# Side-chain swaps in a minibinder against RsfS

The starting design was a 94-residue helical minibinder that lay against ribosomal silencing factor RsfS, mainly through its third and fourth helices and the loop between them. All structures and binding effects here were computed rather than measured, and may be mistaken.

Target sequence: MQLEPQIKTQLQAIVEAARERRAEDVVALDLTEVSSSLEYFVICTASAGLQLNAVQENIREKAQEAGLPRPSIEGPSERWLLLAFGGSIVVHIMTKDAREYYDLEGLWSDAKVLDL

Starting binder: SRVKELNKDFDELEKELKELKKVAKKDPELVRRTAEKIIKIIKRIRKKAKKPSKRLEKLLERAKKVRDDTEDAYILAFHLRGKIGNLREEIINQ

In silico complex, binder last:
């Protein structure tokens, strides 16, 4: 299924914002065919503390500029931060250890990987 | 019936995942106990499944990780709840 132009622009803005703060291994997933309640993920890796916060602040700013609402911030932890932008895009900022341990990409291996 | 029993199991699973979200930031012992209940329910569903399910095994693996490391229970509960709907349909429609 081809992405809607607005969603593609929003996902690109988020991915670029993560990379601007040197987040690693930025991956976008399309869950629309494998989940009845979730649509798109962006997953990226940052170190705890200052970088993680810098990544999430830049993502929030660029997402707003691309037309997304203010995100909810869920289950804060030093290793894993979740930003939920309404019902469409969820961003996971994780330390390397947490990303490897929980393996969200394995959990959602039936989702399509987006080339952004 | 199998379908009726499975629906009860999935309803109970959803209830415990909501509880996991609620207790996630409070007491590691409550988190671990809730994760143990979730693991037991997933195993009951697995016994009633007609065919192996990769989605079910992934759910079980992640529930065990929450039991063993409770810090990220809230976020993991989010993901597990996101998979329940399609998993219920998969298992019931075998």
């Amino acid at each position: 299924m081809q992405l809607e132009p607005q969603i593609k622009t929003q996902l690109q803005a988020i991915v670029e914002a993560a990379r601007e703060r040197r987040a690693e291994d930025v991956v976008a997933l399309d869950l629309t065919e494998v989940s009845s309640s979730l649509e798109y993920f962006v997953i990226c890796t940052a170190s705890a503390g200052l970088q993680l916060n810098a990544v999430q602040e830049n993502i929030r700013e660029k997402a707003q500029e691309a037309g997304l609402p203010r995100p909810s911030i869920e289950g804060p932890s030093e290793r894993w931060l979740l930003l939920a932008f309404g019902g469409s895009i969820v961003v996971h900022i994780m330390t390397k250890d947490a990303r490897e341990y929980y393996d969200l990409e394995g959990l959602w291996s039936d989702a399509k990987v987006l080339d952004l | 019936s199998r379908v009726k029993e499975l629906n009860k199991d999935f309803d109970e699973l959803e209830k415990e995942l909501k509880e996991l979200k609620k207790v996630a930031k409070k007491d590691p012992e409550l988190v671990r106990r809730t994760a143990e209940k979730i693991i037991k329910i997933i195993k009951r569903i697995r016994k009633k499944a007609k065919k192996p399910s990769k989605r079910l095994e992934k759910l079980l693996e992640r529930a065990k990780k929450v039991r063993d490391d409770t810090e990220d229970a809230y976020i993991l509960a989010f993901h597990l709840r996101g998979k329940i709907g399609n998993l219920r349909e998969e298992i019931i429609n075998q």

Helix 4 of the binder set Ile75, Phe78 and His79 against a largely hydrophobic target surface that included Phe41, Trp80 and Leu82. Helix 3 ran along the target from Tyr101 to Asp110, and the acidic connecting loop paired with target Arg79. Each design was compared with the best so far, called the parent sequence.

## N86Q

Binder Asn86, in helix 4, hydrogen-bonded to the backbone of target Val34. With N86Q in place, the binder appeared to match the parent sequence in predicted binding, and the swap was not kept. Glutamine rested against Val34 and bonded to target Asp110, probably an even trade.

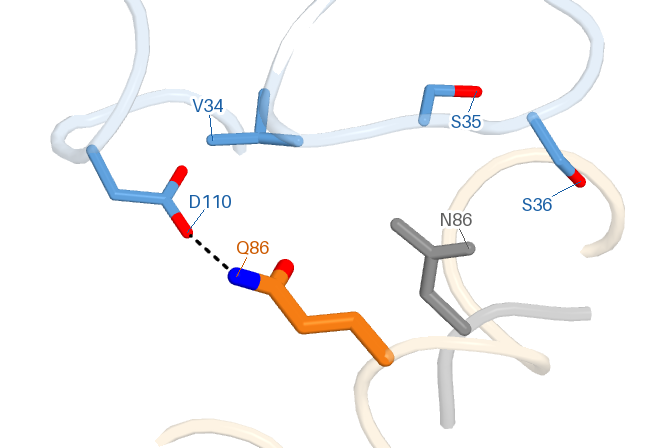
N86Q, with the old side chain gray, the new one orange, and target Val34, Ser35, Ser36 and Asp110 blue. In every panel, a dashed line is a polar contact in that particular model; some don't hold up in repeat predictions, and the text doesn't count them.

## F78D + G82Q

In helix 4, Phe78 nestled among target Leu38, Phe41, Leu82 and Val90, while the backbone of binder Gly82 bonded to target Ser35. Under this variant, interaction was predicted to be disfavoured, and both swaps were dropped. No reliable bound arrangement emerged. A charge in a hydrophobic patch could be costly, as could crowding at position 82.

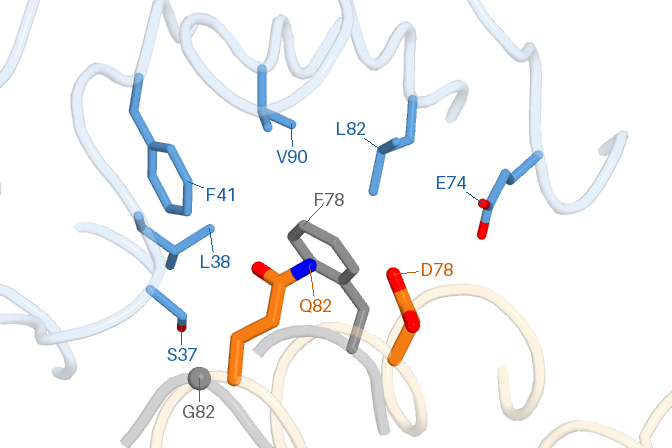
F78D + G82Q with target Ser37, Leu38, Phe41, Leu82 and Val90.

## R62I

Arg62, in helix 3, formed a salt bridge with target Asp103, bonded to the backbone there and at Tyr102, and touched Leu107. Modelling R62I suggested far better binding, and it became the parent sequence. Isoleucine leaned on target Tyr102, while binder Lys58 and Tyr74 each lost a hydrogen bond. A compact hydrophobe may suit this surface better than a flexible charge that must shed water.

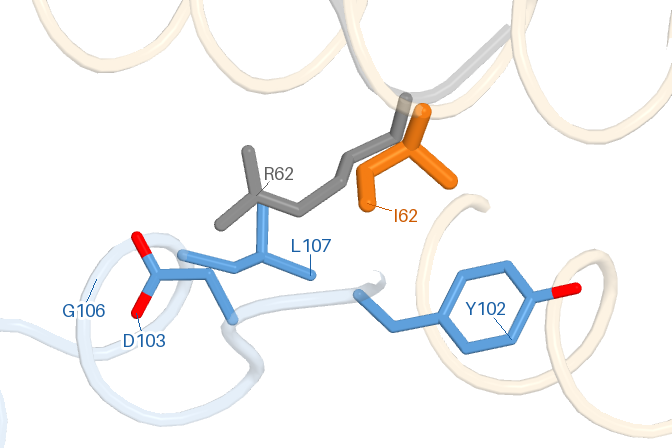
R62I beside target Tyr102, Asp103, Gly106 and Leu107.

## Y74N + H79F

In helix 4, Tyr74 touched target Glu74. Binder His79 sat among target Phe41, Trp80, Leu104 and Leu107, hydrogen-bonding to His92 and Trp108. With both swaps, the binder was predicted to underperform the parent sequence, which stayed. The binder shifted, Asn74 only grazed target Gly75, and Phe79 occupied the pocket without hydrogen bonds. Either swap could have been responsible.

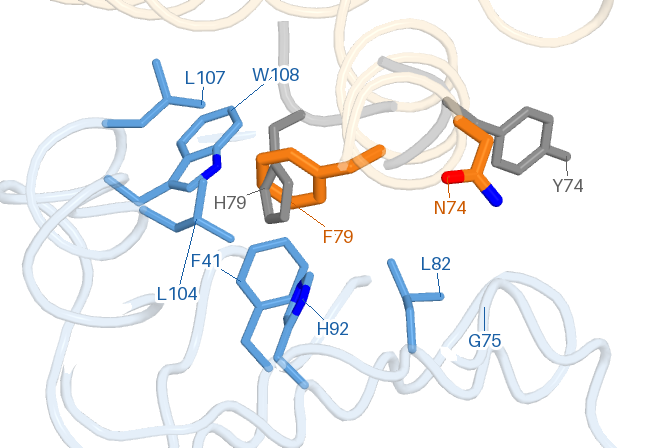
Y74N + H79F with target Phe41, Gly75, His92 and Trp108.

## H79N

Binder His79, the partner of target His92 and Trp108, was next changed alone. Under H79N, interaction was predicted to be strongly favoured, and the swap was carried forward. Asparagine kept the Trp108 bond and contact with target Phe41, Leu104 and Leu107. Elsewhere, binder Lys25 left target Glu74 for Gly75 and Pro76. The pocket may prefer a smaller group that can still hydrogen-bond.

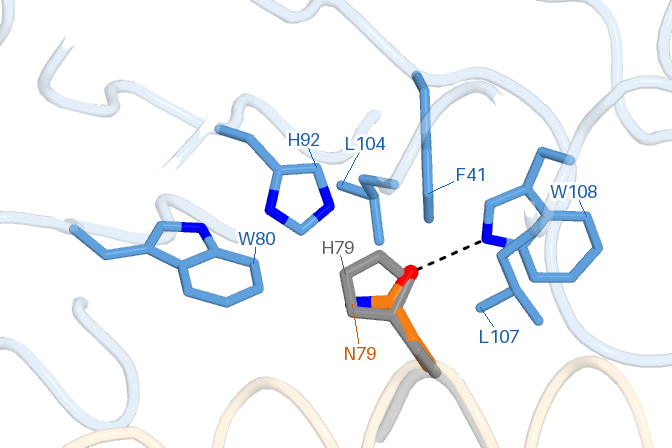
H79N among target Phe41, His92, Leu104, Leu107 and Trp108.

## L59F

Leu59, in helix 3, scarcely reached target Leu107. Modelling L59F suggested essentially unchanged binding, so the parent sequence stood. The ring settled against Leu107, but binder Lys83 and Asn86 lost their bonds to the target backbone, perhaps cancelling the benefit.

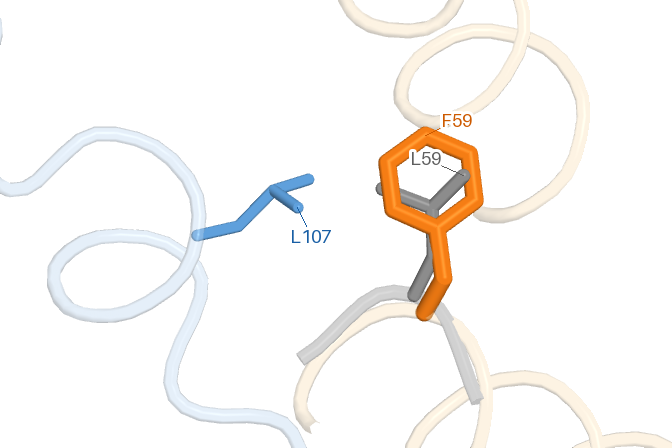
L59F next to target Leu107.

## L59F + R81L

The same swap near target Leu107 was paired with one at Arg81, in helix 4, which only brushed target Ser37. With both in place, the binder was predicted to outbind the parent sequence, and both were kept. Leu81 remained just as peripheral, and the other changes mirrored L59F alone. The comparison pointed to R81L, by itself or together with Phe59, but the contacts did not explain the gain.

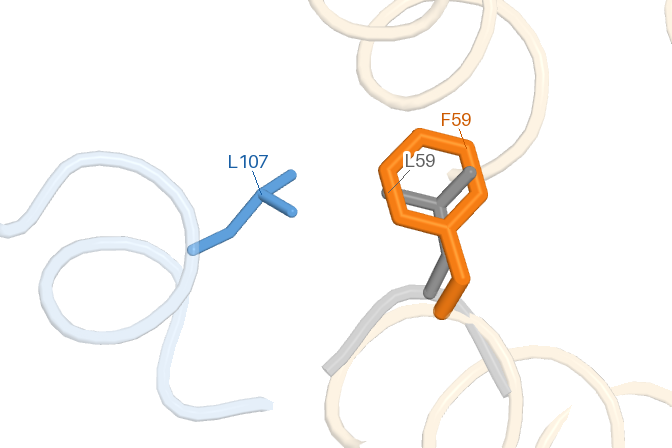
L59F, from the paired swap, with target Leu107.

## E71D + K83R

The binder's loop residue Glu71 touched target Ser77, while Lys83 in helix 4 lay on target Trp108 and paired with Asp110. Under this variant, interaction was computed to be disfavoured, and neither swap was kept. Arg83 retained those partners and added bonds to the target backbone at Val34 and Leu107, whereas Asp71 hardly reached the target. The shorter acid or the bulkier base may have outweighed the added bonds.

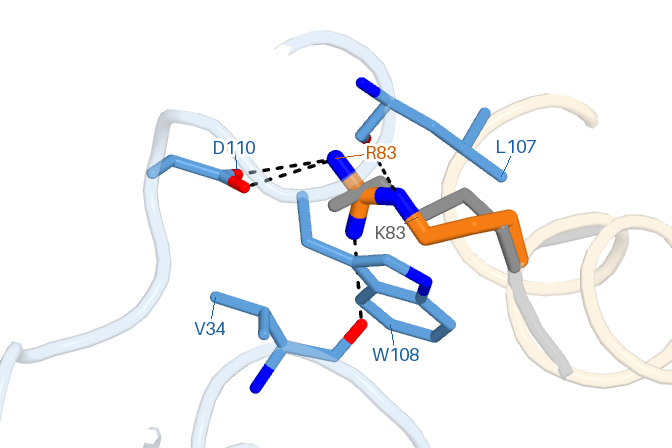
K83R with target Val34, Leu107, Trp108 and Asp110.

## N79M

Binder Asn79 touched target Phe41 and Leu104 and bonded to Trp108. Modelling N79M suggested far poorer binding, so asparagine stayed. Methionine reached more of the pocket, including target His92 and Leu107, but lost the hydrogen bond. This again fitted a preference for a small polar side chain.

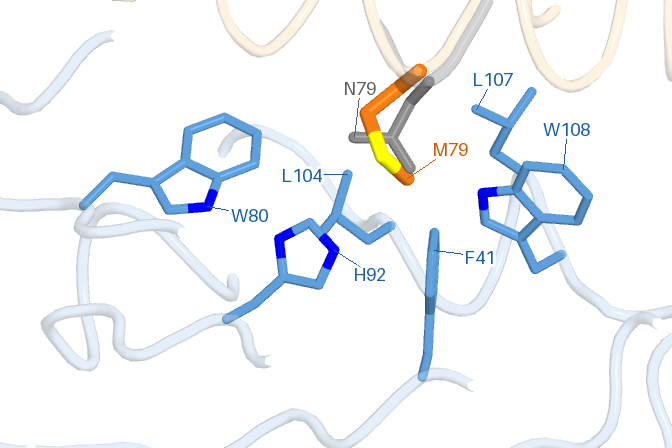
N79M among target Phe41, His92, Leu104, Leu107 and Trp108.

## K25Q

Lys25, in a binder loop, touched target Gly75 and bonded to the backbone of Pro76. With K25Q in place, predicted binding roughly matched the parent sequence, which was retained. Glutamine made the same contacts, suggesting that they did not require a charge.

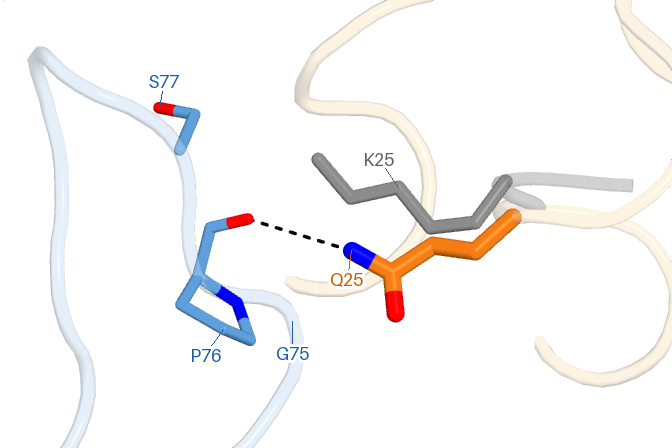
K25Q beside target Gly75, Pro76 and Ser77.

## L76F

Leu76, in helix 4, lay against target Trp80 and Tyr102. Under L76F, interaction was predicted to be strongly disfavoured, and leucine stayed. The ring met target Tyr101 and Tyr102 but not Trp80, and binder Lys25 lost its hold on target Gly75 and Pro76. Phenylalanine was probably too bulky to sit where leucine had.

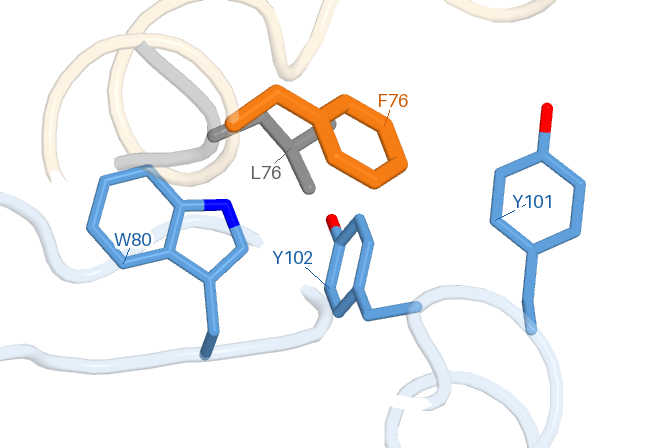
L76F with target Trp80, Tyr101 and Tyr102.

## F78Y

Binder Phe78 still covered target Leu38, Phe41, Leu82 and Val90. Modelling F78Y suggested little change in binding, and the swap was not adopted. Tyrosine kept all those partners except Phe41, so the patch seemed to tolerate a hydroxyl on the ring.

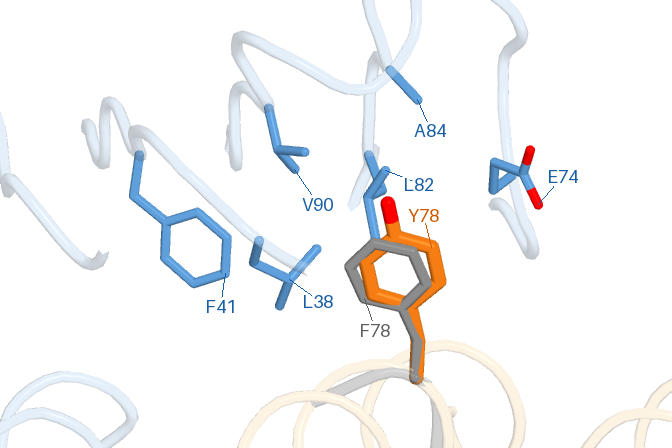
F78Y among target Leu38, Phe41, Leu82 and Val90.

## D72W + L76M

The binder's loop residue Asp72 paired with target Arg79 and bonded to Ser77 and Tyr102, while binder Leu76 touched target Trp80 and Tyr102. With both swapped, the binder was expected to underperform the parent sequence and was set aside. Trp72 lay against the target without those polar links, and Met76 additionally reached target Leu104. Losing the acid was a plausible cause, though neither swap was tested alone.

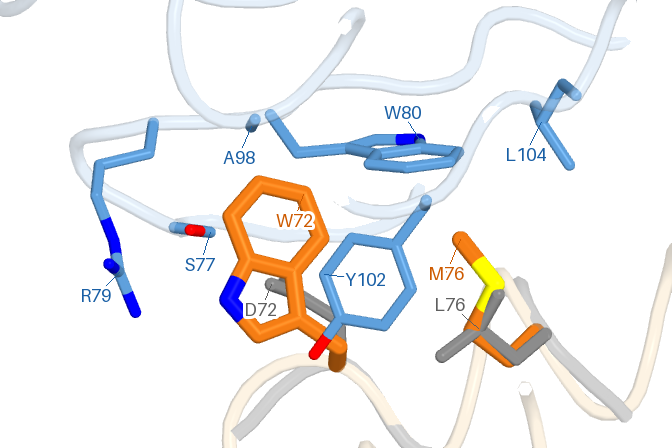
D72W + L76M with target Ser77, Arg79, Trp80, Tyr102 and Leu104.

## K58E + L76F

Lys58, in helix 3, paired with target Asp103 and lay along Gly106 and Leu107, while binder Leu76 met target Trp80 and Tyr102. Under this variant, interaction was predicted to be heavily disfavoured, and the parent sequence stood. Glu58 made little contact, possibly repelled by Asp103, and Phe76 again missed Trp80. Since L76F alone had been very costly, the share of K58E remained unclear.

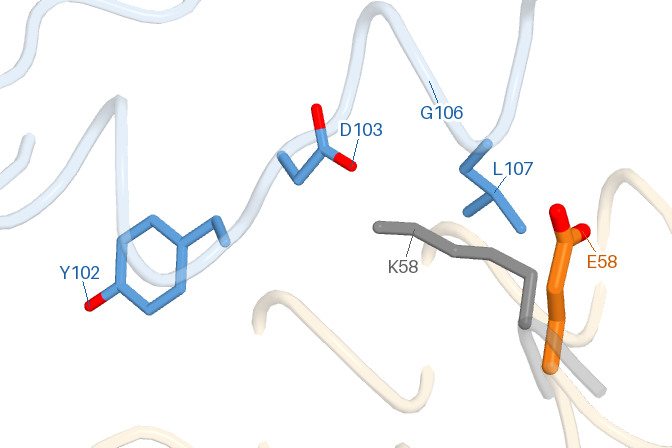
K58E beside target Tyr102, Asp103, Gly106 and Leu107.

## L80G

Binder Leu80, in helix 4, rested on target Leu107. Modelling L80G suggested poorer binding, so leucine was retained. Glycine made no lasting contact, and binder Ile75 and Leu76 lost some of their packing. The missing side chain and a more flexible helix may both have contributed.

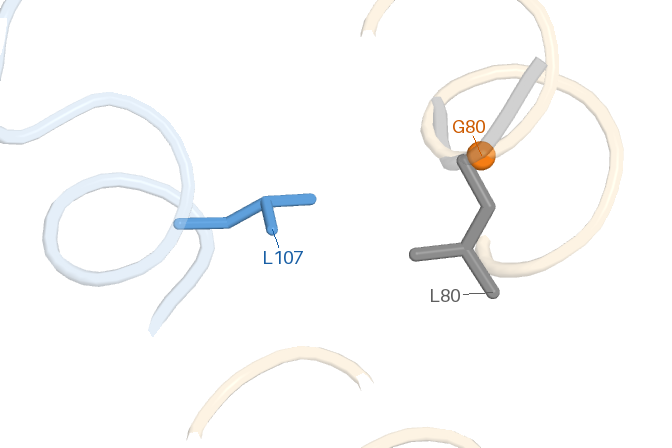
L80G next to target Leu107.

## D72E

Binder Asp72 linked target Ser77, Arg79 and Tyr102 and touched Trp80. With D72E in place, the binder appeared level with the parent sequence in predicted binding, and aspartate stayed. Glutamate gave up only the hydrogen bond to Tyr102, suggesting that charge mattered more than exact length.

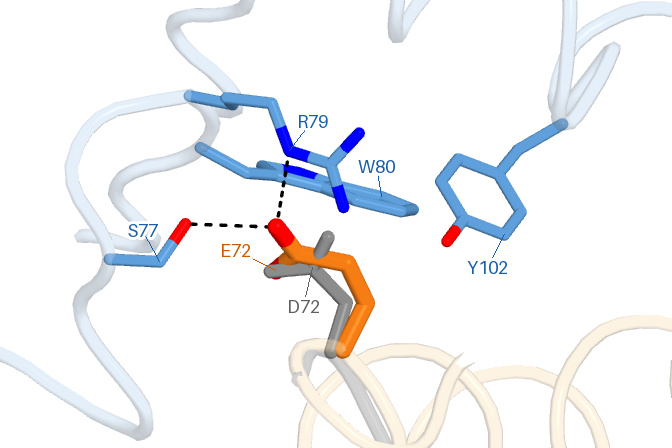
D72E with target Ser77, Arg79, Trp80 and Tyr102.

## K25W + G82H

Binder Lys25 met target Gly75 and Pro76, and binder Gly82 bonded through its backbone to target Ser35. Under this variant, interaction was predicted to be disfavoured, and neither swap was kept. Trp25 touched the same pair without the hydrogen bond. His82 exchanged the Ser35 bond for one to target Ser37 and met Leu38 and Trp108, while binder Asn79 lost target Phe41. Crowding at position 82 would fit both designs that changed it, but neither isolated it.

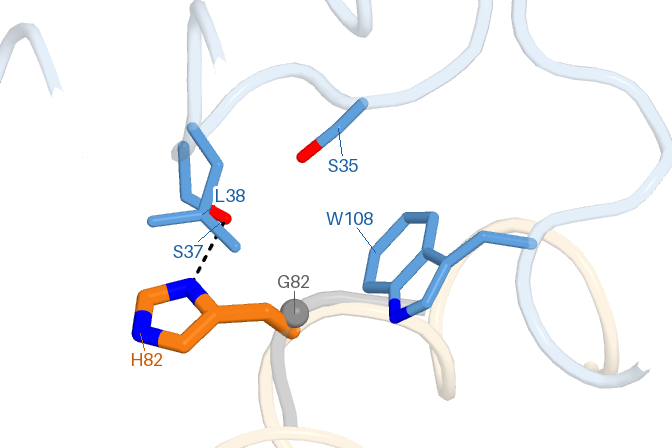
G82H among target Ser35, Ser37, Leu38 and Trp108.

## L59F + R62I + H79N + R81L

The best design overall carried these four swaps. It was predicted to bind far better than the start, with a confidently modelled interface.

Final binder: SRVKELNKDFDELEKELKELKKVAKKDPELVRRTAEKIIKIIKRIRKKAKKPSKRLEKFLEIAKKVRDDTEDAYILAFNLLGKIGNLREEIINQ

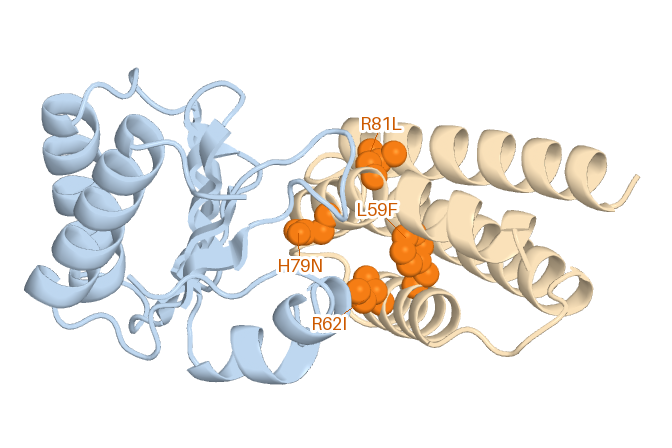
The final complex, with the target pale blue, the binder pale orange and the side chains changed by L59F + R62I + H79N + R81L as orange spheres.

## What RsfS wants from a binder

The predictions favoured a hydrophobic face on helix 4: Ile75 and Leu76 against target Trp80, phenylalanine or tyrosine at 78 over target Leu38, Leu82 and Val90, and Leu80 against target Leu107. Within that face they preferred a small polar asparagine at 79, bonded to target Trp108. On helix 3, isoleucine at 62 was much preferred to arginine, while Phe59 brought a gain only in a design that also had Leu81. In the binder loop, either acid at 72 served to pair with target Arg79.

The predictions argued against phenylalanine at binder position 76, methionine at 79 and glycine at 80. Less directly, the paired swaps cautioned against putting a charge at 78, removing the acid at 72 or enlarging Gly82. A side chain whose size and polarity fitted its site seemed to count for more than one that simply touched more of the target.